# Designing a minibinder against a short-chain dehydrogenase/reductase

How does a small protein cover a surface that is both polar and greasy? This site, on a short-chain dehydrogenase/reductase (SDR) from Pseudomonadota, combines a strand whose backbone needs hydrogen-bond partners with helices that present aliphatic and aromatic side chains. All structures and outcomes here are a model's predictions, so every effect on binding is an informed guess that has not been measured.

Target sequence: MILRLAHECSDVVEQRLHIPFAGVSDYVASKAAVAAYTRGWSRDLGPRNITLNVIQPGAINTEMNPDDGPFAETLKGMASLGRYGQPDDIAAAVAFLVSPDASYITGATLNVDGGQSA

Starting binder, 74 residues: SSRIRIVIVFGDDELQVYVVVDDEDADEKEEEREVIVVLIEILVQLLIVIPLSEEVVEAIIEFLESLLEEVEDN

Computed backbone of the complex, before any changes:
Amino acid sequence: MILRLAHECSDVVEQRLHIPFAGVSDYVASKAAVAAYTRGWSRDLGPRNITLNVIQPGAINTEMNPDDGPFAETLKGMASLGRYGQPDDIAAAVAFLVSPDASYITGATLNVDGGQSA
Amino acid sequence: SSRIRIVIVFGDDELQVYVVVDDEDADEKEEEREVIVVLIEILVQLLIVIPLSEEVVEAIIEFLESLLEEVEDN
Repeated sequence: MILRLAHECSDVVEQRLHIPFAGVSDYVASKAAVAAYTRGWSRDLGPRNITLNVIQPGAINTEMNPDDGPFAETLKGMASLGRYGQPDDIAAAVAFLVSPDASYITGATLNVDGGQSA
Repeated sequence: SSRIRIVIVFGDDELQVYVVVDDEDADEKEEEREVIVVLIEILVQLLIVIPLSEEVVEAIIEFLESLLEEVEDN
């Protein structure tokens, strides 16, 4: 759904899609593909003064993956910080990357994952 | 500063796209059309590169169709 803010403000558009992967290899390959294609797309968009970046979350405490659920101890062990993130941790990263302060950042992939991918 | 800033959040069985437009000195309908065209371009490319279930593909296609109707009406 497209959200529009009138006036001198930005329009914020959020679209959420659930993507159930059959296995870990499909998920890992998809993450790599999105990161790689983001770099190429950003080069096409740059001359139009458009930035494009990707955030790849780690384990985030949500209804589908709660921090007290069946995978919690394994996922906490994979993160350097030893804990799940919260939705607000992702929201803060999004807010920065869409802000004017991030106008020179494009084609980047940002892991917000408590060190999981390190 | 950049005119449009786009963030894709991809992981944990979700795909989210955030678009912020930082320009209101031009025709508002023309700017809205440009945002919609950029969203279409991004979503089509994501369909190509992500191995998605039939349900997700159908949802993306329906959303793209609604975006295309907005462009054509303007």

In the starting design, the binder's first strand pairs with the target's strand from I50 to I55. Its second strand lies along the target's N-terminal stretch, and two helices add side-chain contacts. Each variant is made from the best design so far and compared with it.

## F10A/Y18F

Q: What happens when the binder loses a ring on its first strand and a hydroxyl on its second?

A: The ranking is about the same, and the starting design stays. A10 keeps the backbone bond to target I55 but gives up the ring's packing against target F21, S30, K31 and V34. F18 loses the hydrogen bond to target E14 while still touching target V94. The binder shifts and finds new contacts, which may offset these losses.

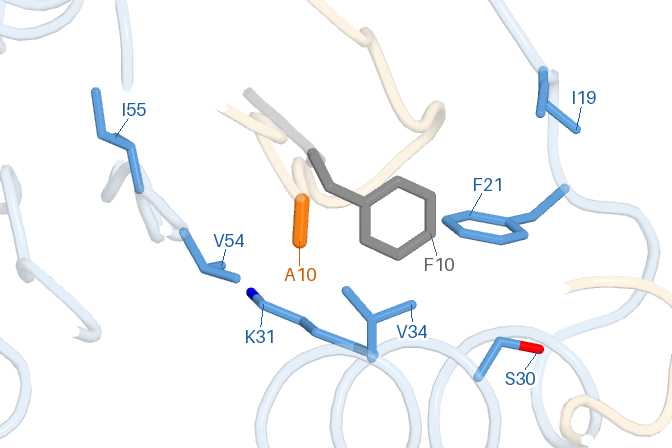
F10A near target F21, S30, K31 and V34, with the old side chain gray, the new one orange and target residues blue. Only one of the repeated predictions is pictured each time, with dashes for its possible hydrogen bonds; only those that persist from model to model count as bonds in the text.

## V7Q/L15M

Q: How do glutamine in the first strand and methionine in the second fare?

A: This variant ranks lower and is dropped. Binder V7 sits against target I55, L97 and V98. Q7 bonds to the backbone of target N53 but leaves V98, and burying an amide among these nonpolar groups is plausibly costly. M15 also loses touch with target I19, so either change may contribute.

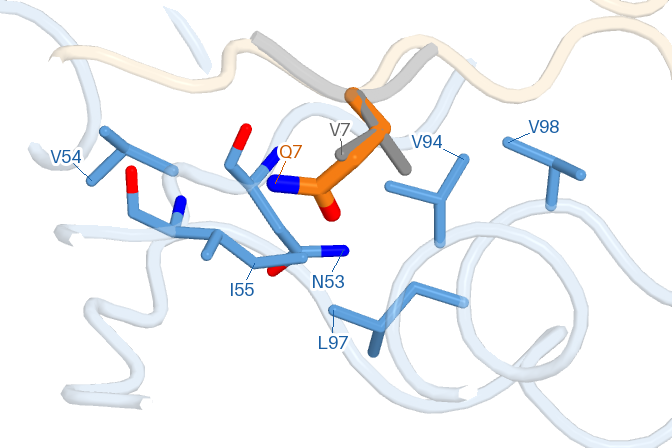
V7Q beside target N53, I55, L97 and V98.

## L15E/E24W

Q: What if the second strand gains an acid and a later loop loses one?

A: The pair ranks lower and is set aside. Binder L15 rests on target L17 and I19, a poor setting for a charge. With E15 the binder moves, and this residue's backbone bond switches from target L17 to I19. W24 removes a likely repulsion from target E8 but finds no lasting partner.

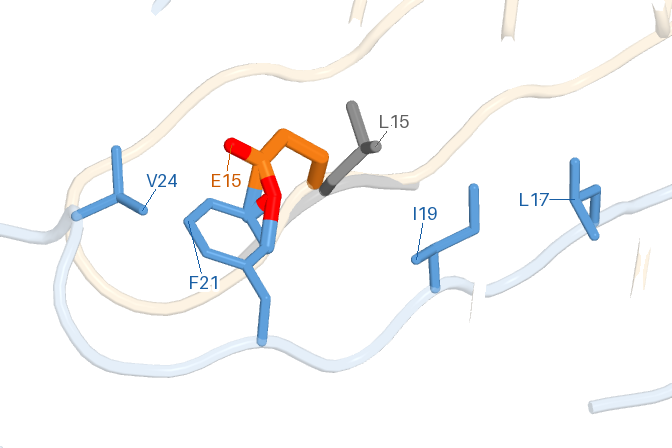
L15E with target L17, I19 and F21.

## S2K/Y18G

Q: What follows from lysine near the N-terminus and glycine in the second strand?

A: The design ranks lower, so neither is kept. K2 loses the serine's hydrogen bonds to target S103, and neighbouring binder residues lose bonds too. G18 has no side chain to cover target E14 and V94, and glycine generally destabilizes strands. Both losses could matter.

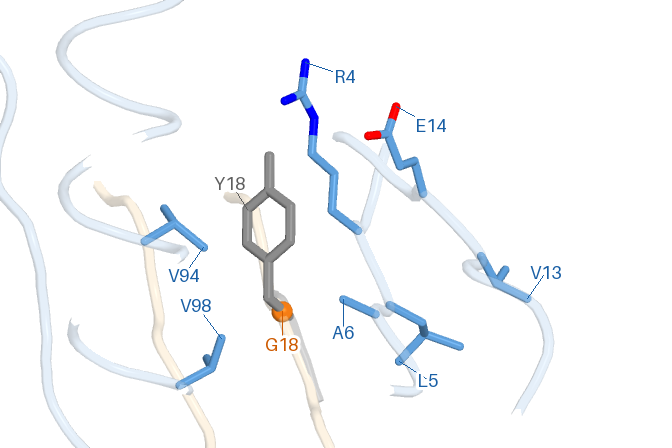
Y18G near target E14, V94 and V98.

## R3Y/Y18W

Q: How does the binder respond to tyrosine in its opening loop and tryptophan in its second strand?

A: Its rank hardly moves, and the starting design remains. Y3 gives up the arginine's bonds to target R48 and N49. W18 loses the bond to target E14 but spreads across target V12, E14 and V94, possibly compensating.

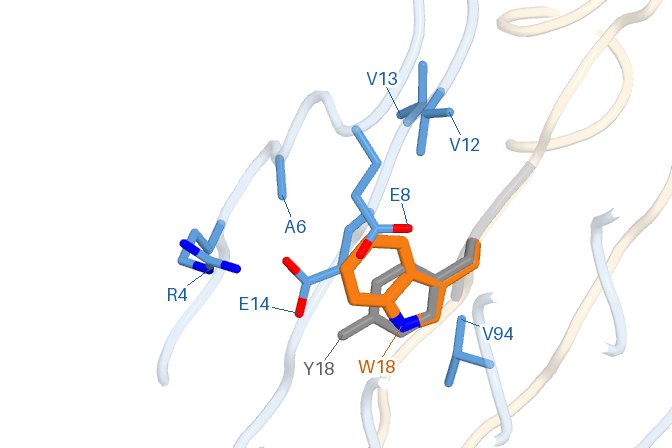
Y18W alongside target V12, E14 and V94.

## R5L/F10W/L15E

Q: What do leucine and tryptophan in the first strand do alongside an acid in the second?

A: They rank far lower and are discarded. Binder R5 bonds to the backbone of target V98 and S99 and lies against target P100, whereas L5 only touches V98. W10 keeps the phenylalanine's partners, but E15 loses its pairing with target L17, and the binder shifts. Lost polar anchoring and a misplaced charge are plausible causes.

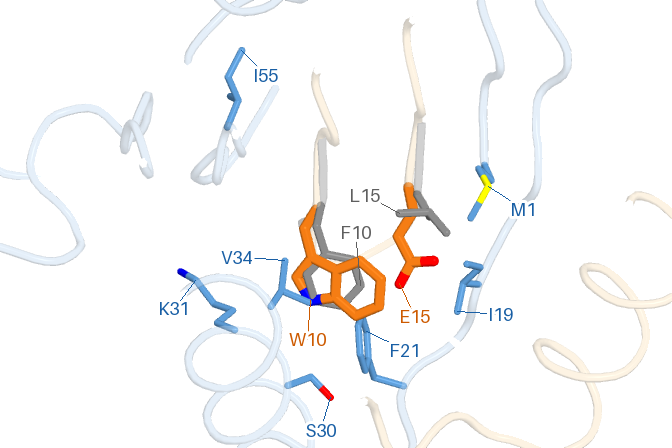
F10W and L15E with target I19, F21, S30, K31 and V34.

## S2N/I36Q

Q: What is the effect of amides near the N-terminus and in the first helix?

A: The ranking is essentially unchanged, and neither is adopted. N2 still lies against target N49 and S103 and bonds to the S103 backbone, so it seems an adequate substitute for serine. Binder position 36 has no consistent target contact before or after.

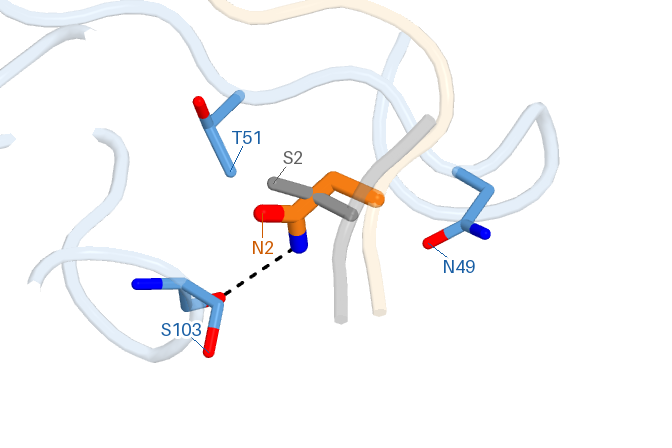
S2N beside target N49, T51 and S103.

## I4M/L15M

Q: What if each strand receives a methionine?

A: The variant ranks about level, leaving the starting design in place. Like isoleucine, M4 touches target I50 and pairs with the backbone of target N49 and T51. M15 keeps target L17 but loses I19. Since L15M is tolerated here, V7Q becomes the likelier cause of the earlier decline.

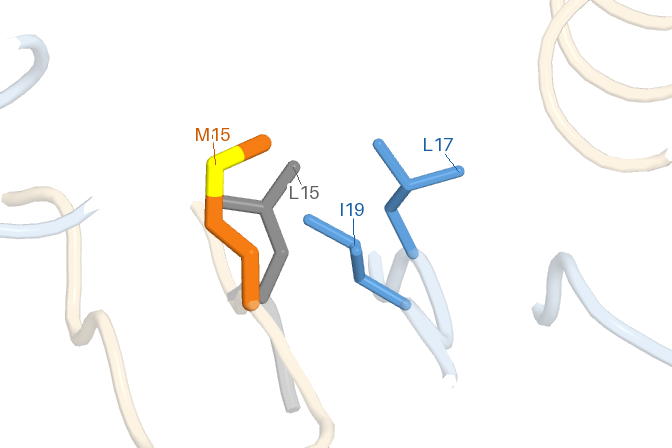
L15M next to target L17 and I19.

## Q45D/A59D

Q: How does an aspartate in each helix affect the design?

A: It ranks higher and becomes the best design so far. Binder Q45 simply rests on target W41, while D45 also hydrogen-bonds to it and reaches target Y37. A carboxylate suits the indole NH of tryptophan, which may explain the gain despite a lost salt bridge between binder E41 and target R48. D59 only grazes target M1, but its share is not tested separately.

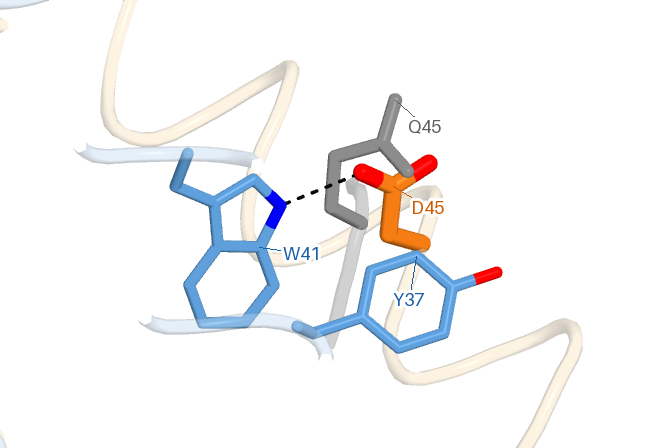
Q45D with target Y37 and W41.

## L15I/Y18F

Q: What comes of two conservative changes in the second strand?

A: The rank holds steady, and they are not carried forward. I15 keeps the backbone bond to target L17 and the packing on target I19. F18 covers target V12, E14 and V94 without bonding to E14, suggesting that the hydroxyl is dispensable.

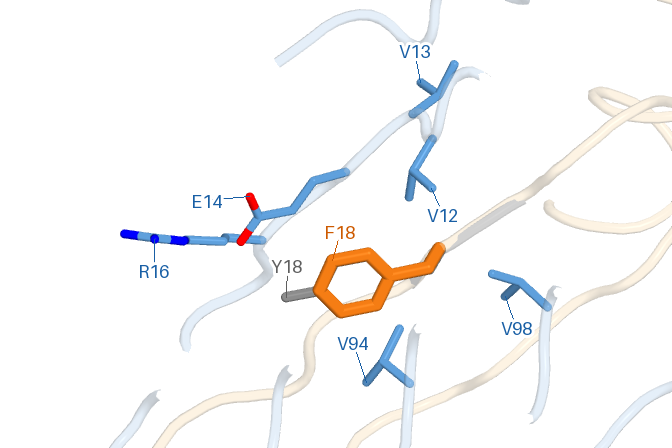
Y18F near target V12, E14 and V94.

## D12P/E70K

Q: What about proline in the loop between the strands, with a charge reversal in the second helix?

A: This pair ranks higher and joins the best design so far. P12 trades a backbone bond to target Y27 for packing against it, and binder F10 now both touches and bonds to Y27. Proline often sits well against aromatic rings and may stiffen the turn. K70, like the glutamate it replaces, only brushes target L3, though a contribution cannot be excluded.

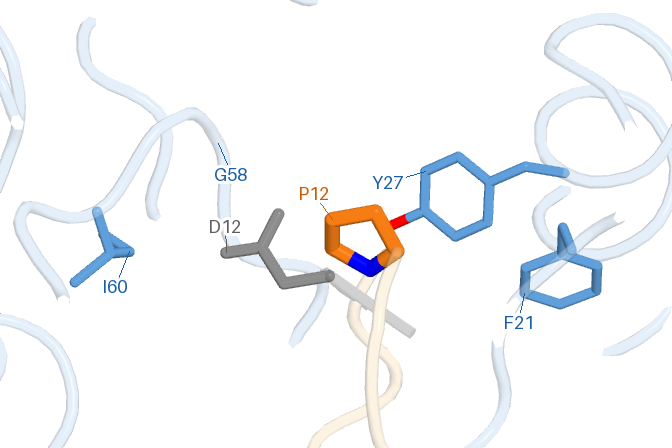
D12P near target F21 and Y27.

## Y18F/L46M/V49K

Q: How does phenylalanine in the second strand combine with methionine and lysine in the first helix?

A: The combination ranks higher, and all three enter the best design so far. F18 keeps target V94 but leaves V12 and E14. M46 and K49 retain their predecessors' partners, target W41 and Y37 respectively. The binder shifts, bringing its I50 onto target A33 and Y37 and its P51 backbone into a bond with target S30, while the second strand loses contacts. This new seating may be the benefit, but no single change can be credited.

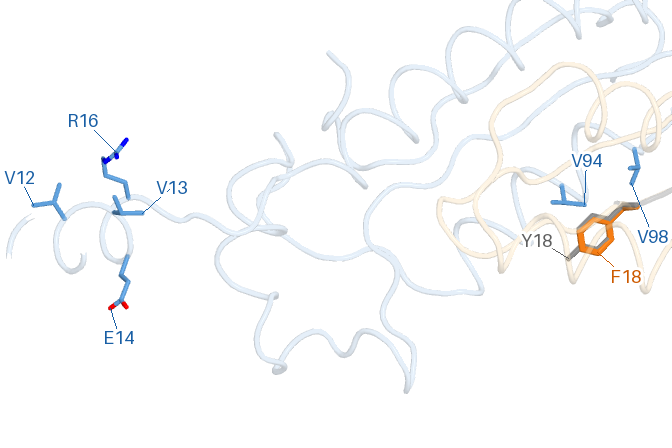
Y18F beside target V12, E14 and V94.

## I4M/G11H

Q: What happens with methionine in the first strand and histidine in the turn after it?

A: The variant ranks lower and is left behind. M4 preserves the contacts with target I50 and T51. H11 rests on target P57, which glycine scarcely reaches. As I4M was tolerated earlier, the turn may depend on glycine's flexibility.

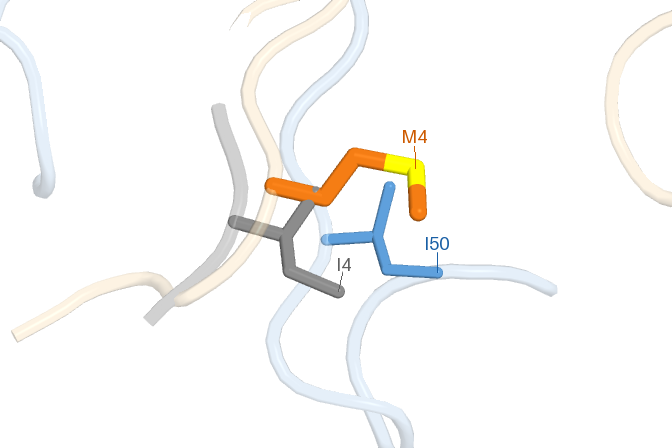
I4M against target I50.

## L15I/N74Q

Q: What do small changes in the second strand and at the C-terminus do?

A: They leave the ranking much as it is and are not kept. Since the binder's shift, its position 15 has had no stable target contact, and isoleucine adds none. Its position 74 likewise has no partner as either amide.

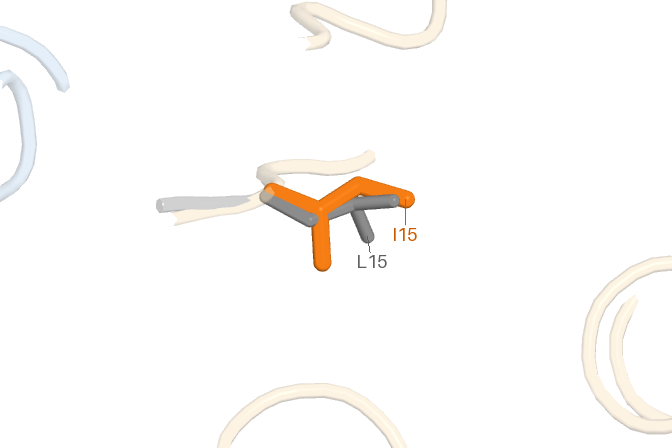
L15I, with the old binder laid onto the new pose and no target residue close enough to draw.

## R3D/I42T/M46Q

Q: How do an acid in the opening loop and two polar residues in the first helix fare?

A: The design ranks far lower, and the changes are rejected. D3 removes a like charge near target R48 but loses the bond to its backbone. T42 keeps target W41 but no longer reaches L52, and Q46 puts an amide against target Y37 and W41 as the binder moves. R3Y was tolerated, so a less hydrophobic helix face is a reasonable suspect, though the acid may also hurt.

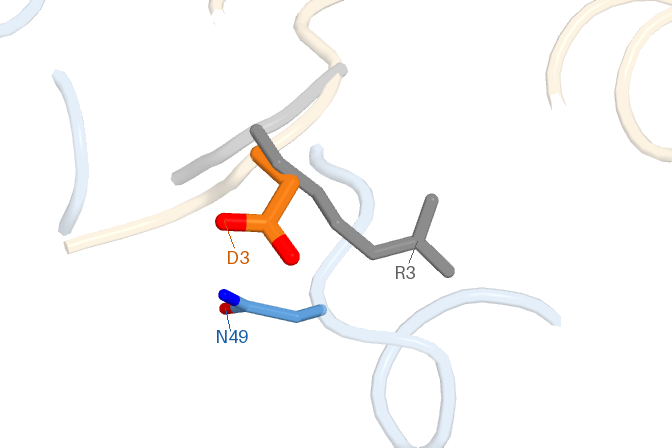
R3D near target N49, with the old binder laid onto the new pose.

## G11E/I50L

Q: What results from glutamate in the turn and leucine after the first helix?

A: A lower rank results, so the best design so far stands. Binder I50 fits against target S30, A33, V34 and Y37, whereas L50 reaches only A33 and Y37. E11 touches target P57 but again removes the turn's glycine. Either could account for the decline.

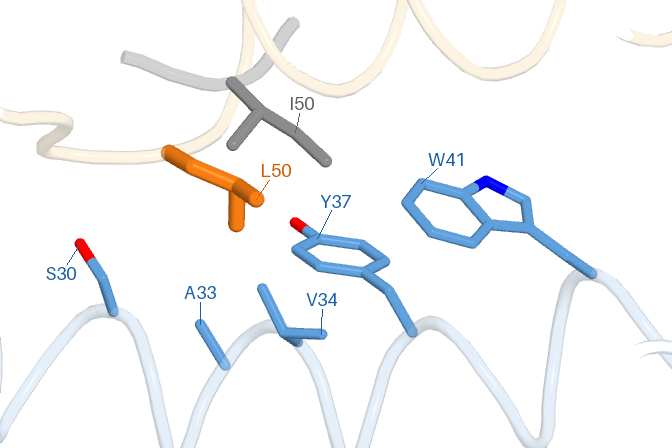
I50L among target S30, A33, V34 and Y37.

## D13T/V20R

Q: What if the turn loses an acid and the second strand gains a base?

A: There is no real difference in rank, and neither is retained. T13 touches target P20, where aspartate had no steady partner. R20 keeps the valine's contact with target V98 and extends to P100. Added contact evidently need not raise the rank.

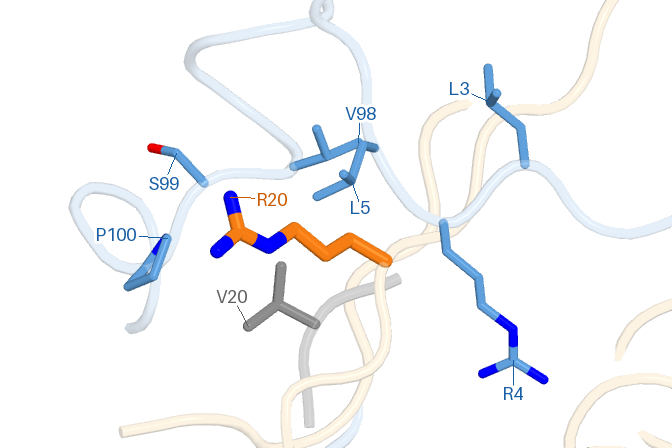
V20R near target V98 and P100.

## Q16R/V56M

Q: How do longer side chains in the second strand and second helix compare?

A: They rank on a par with the best design so far, which stays. Neither binder position now holds the target: R16 merely skims target L5 and H7, and M56 finds no partner.

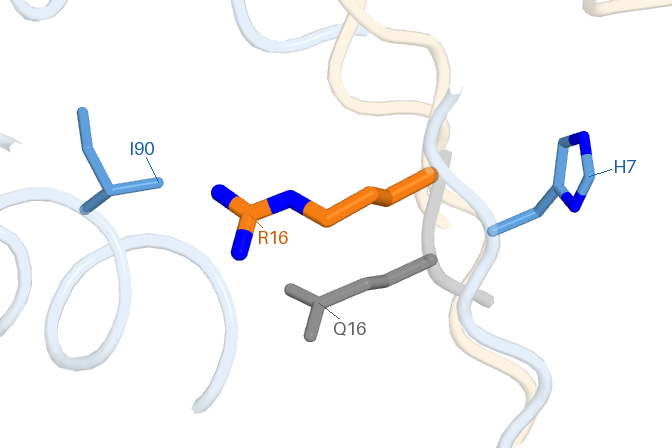
Q16R with target H7 and I90.

## D13T/V56M

Q: What happens when threonine in the turn is paired with methionine in the second helix?

A: The ranking stays about even, and nothing is carried forward. T13 now meets target V13 instead of P20, suggesting that it has no fixed partner. M56 again makes no lasting contact.

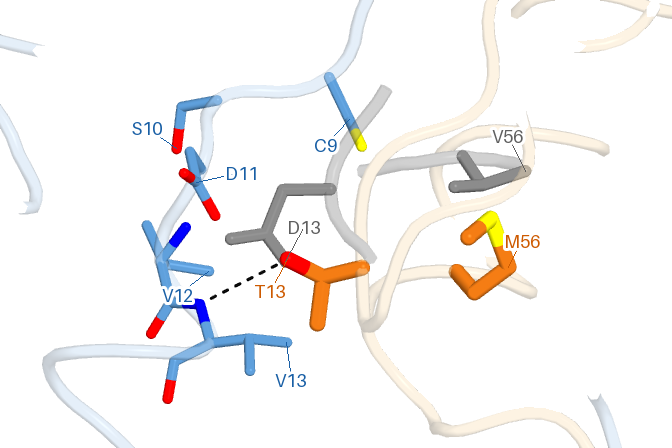
D13T and V56M, with target C9 through V13.

## The resulting design

The overall best carries D12P/Y18F/Q45D/L46M/V49K/A59D/E70K. It ranks far higher than the starting design, and its interface is predicted with confidence.

Final binder: SSRIRIVIVFGPDELQVFVVVDDEDADEKEEEREVIVVLIEILVDMLIKIPLSEEVVEDIIEFLESLLEKVEDN

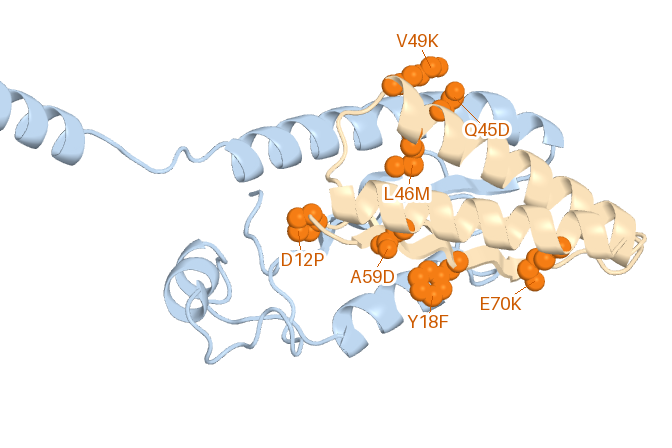
The whole final complex, with the target pale blue, the binder pale orange and side chains that differ from the start as orange spheres.

## What this target wants

The predictions favor a binder strand whose positions 4, 6, 8 and 10 pair with the backbone of target T51, N53 and I55. Its side chains are mainly hydrophobic, with V7 against target I55, L97 and V98. Polar residues secure one end: serine or asparagine at binder position 2 for target S103, and R5 for the backbone of target V98 and S99. At the other end, binder G11 and P12 form the preferred turn, beside target P57 and Y27.

Around target Y37 and W41, the favored helix combines nonpolar I42 and M46 with a hydrogen-bond acceptor, D45, and the long chain of K49. Binder I50 follows, fitting against target S30, A33, V34 and Y37. Binder position 18 accepts any of the aromatic rings tried over target V94, while positions 13, 16, 20, 56 and 74 appear tolerant.

The predictions argue against polar replacements at binder positions 7, 42 and 46, an acid at 15, glycine at 18, and the loss of R5, G11 or I50. These changes all came in combinations, so each warning is an inference.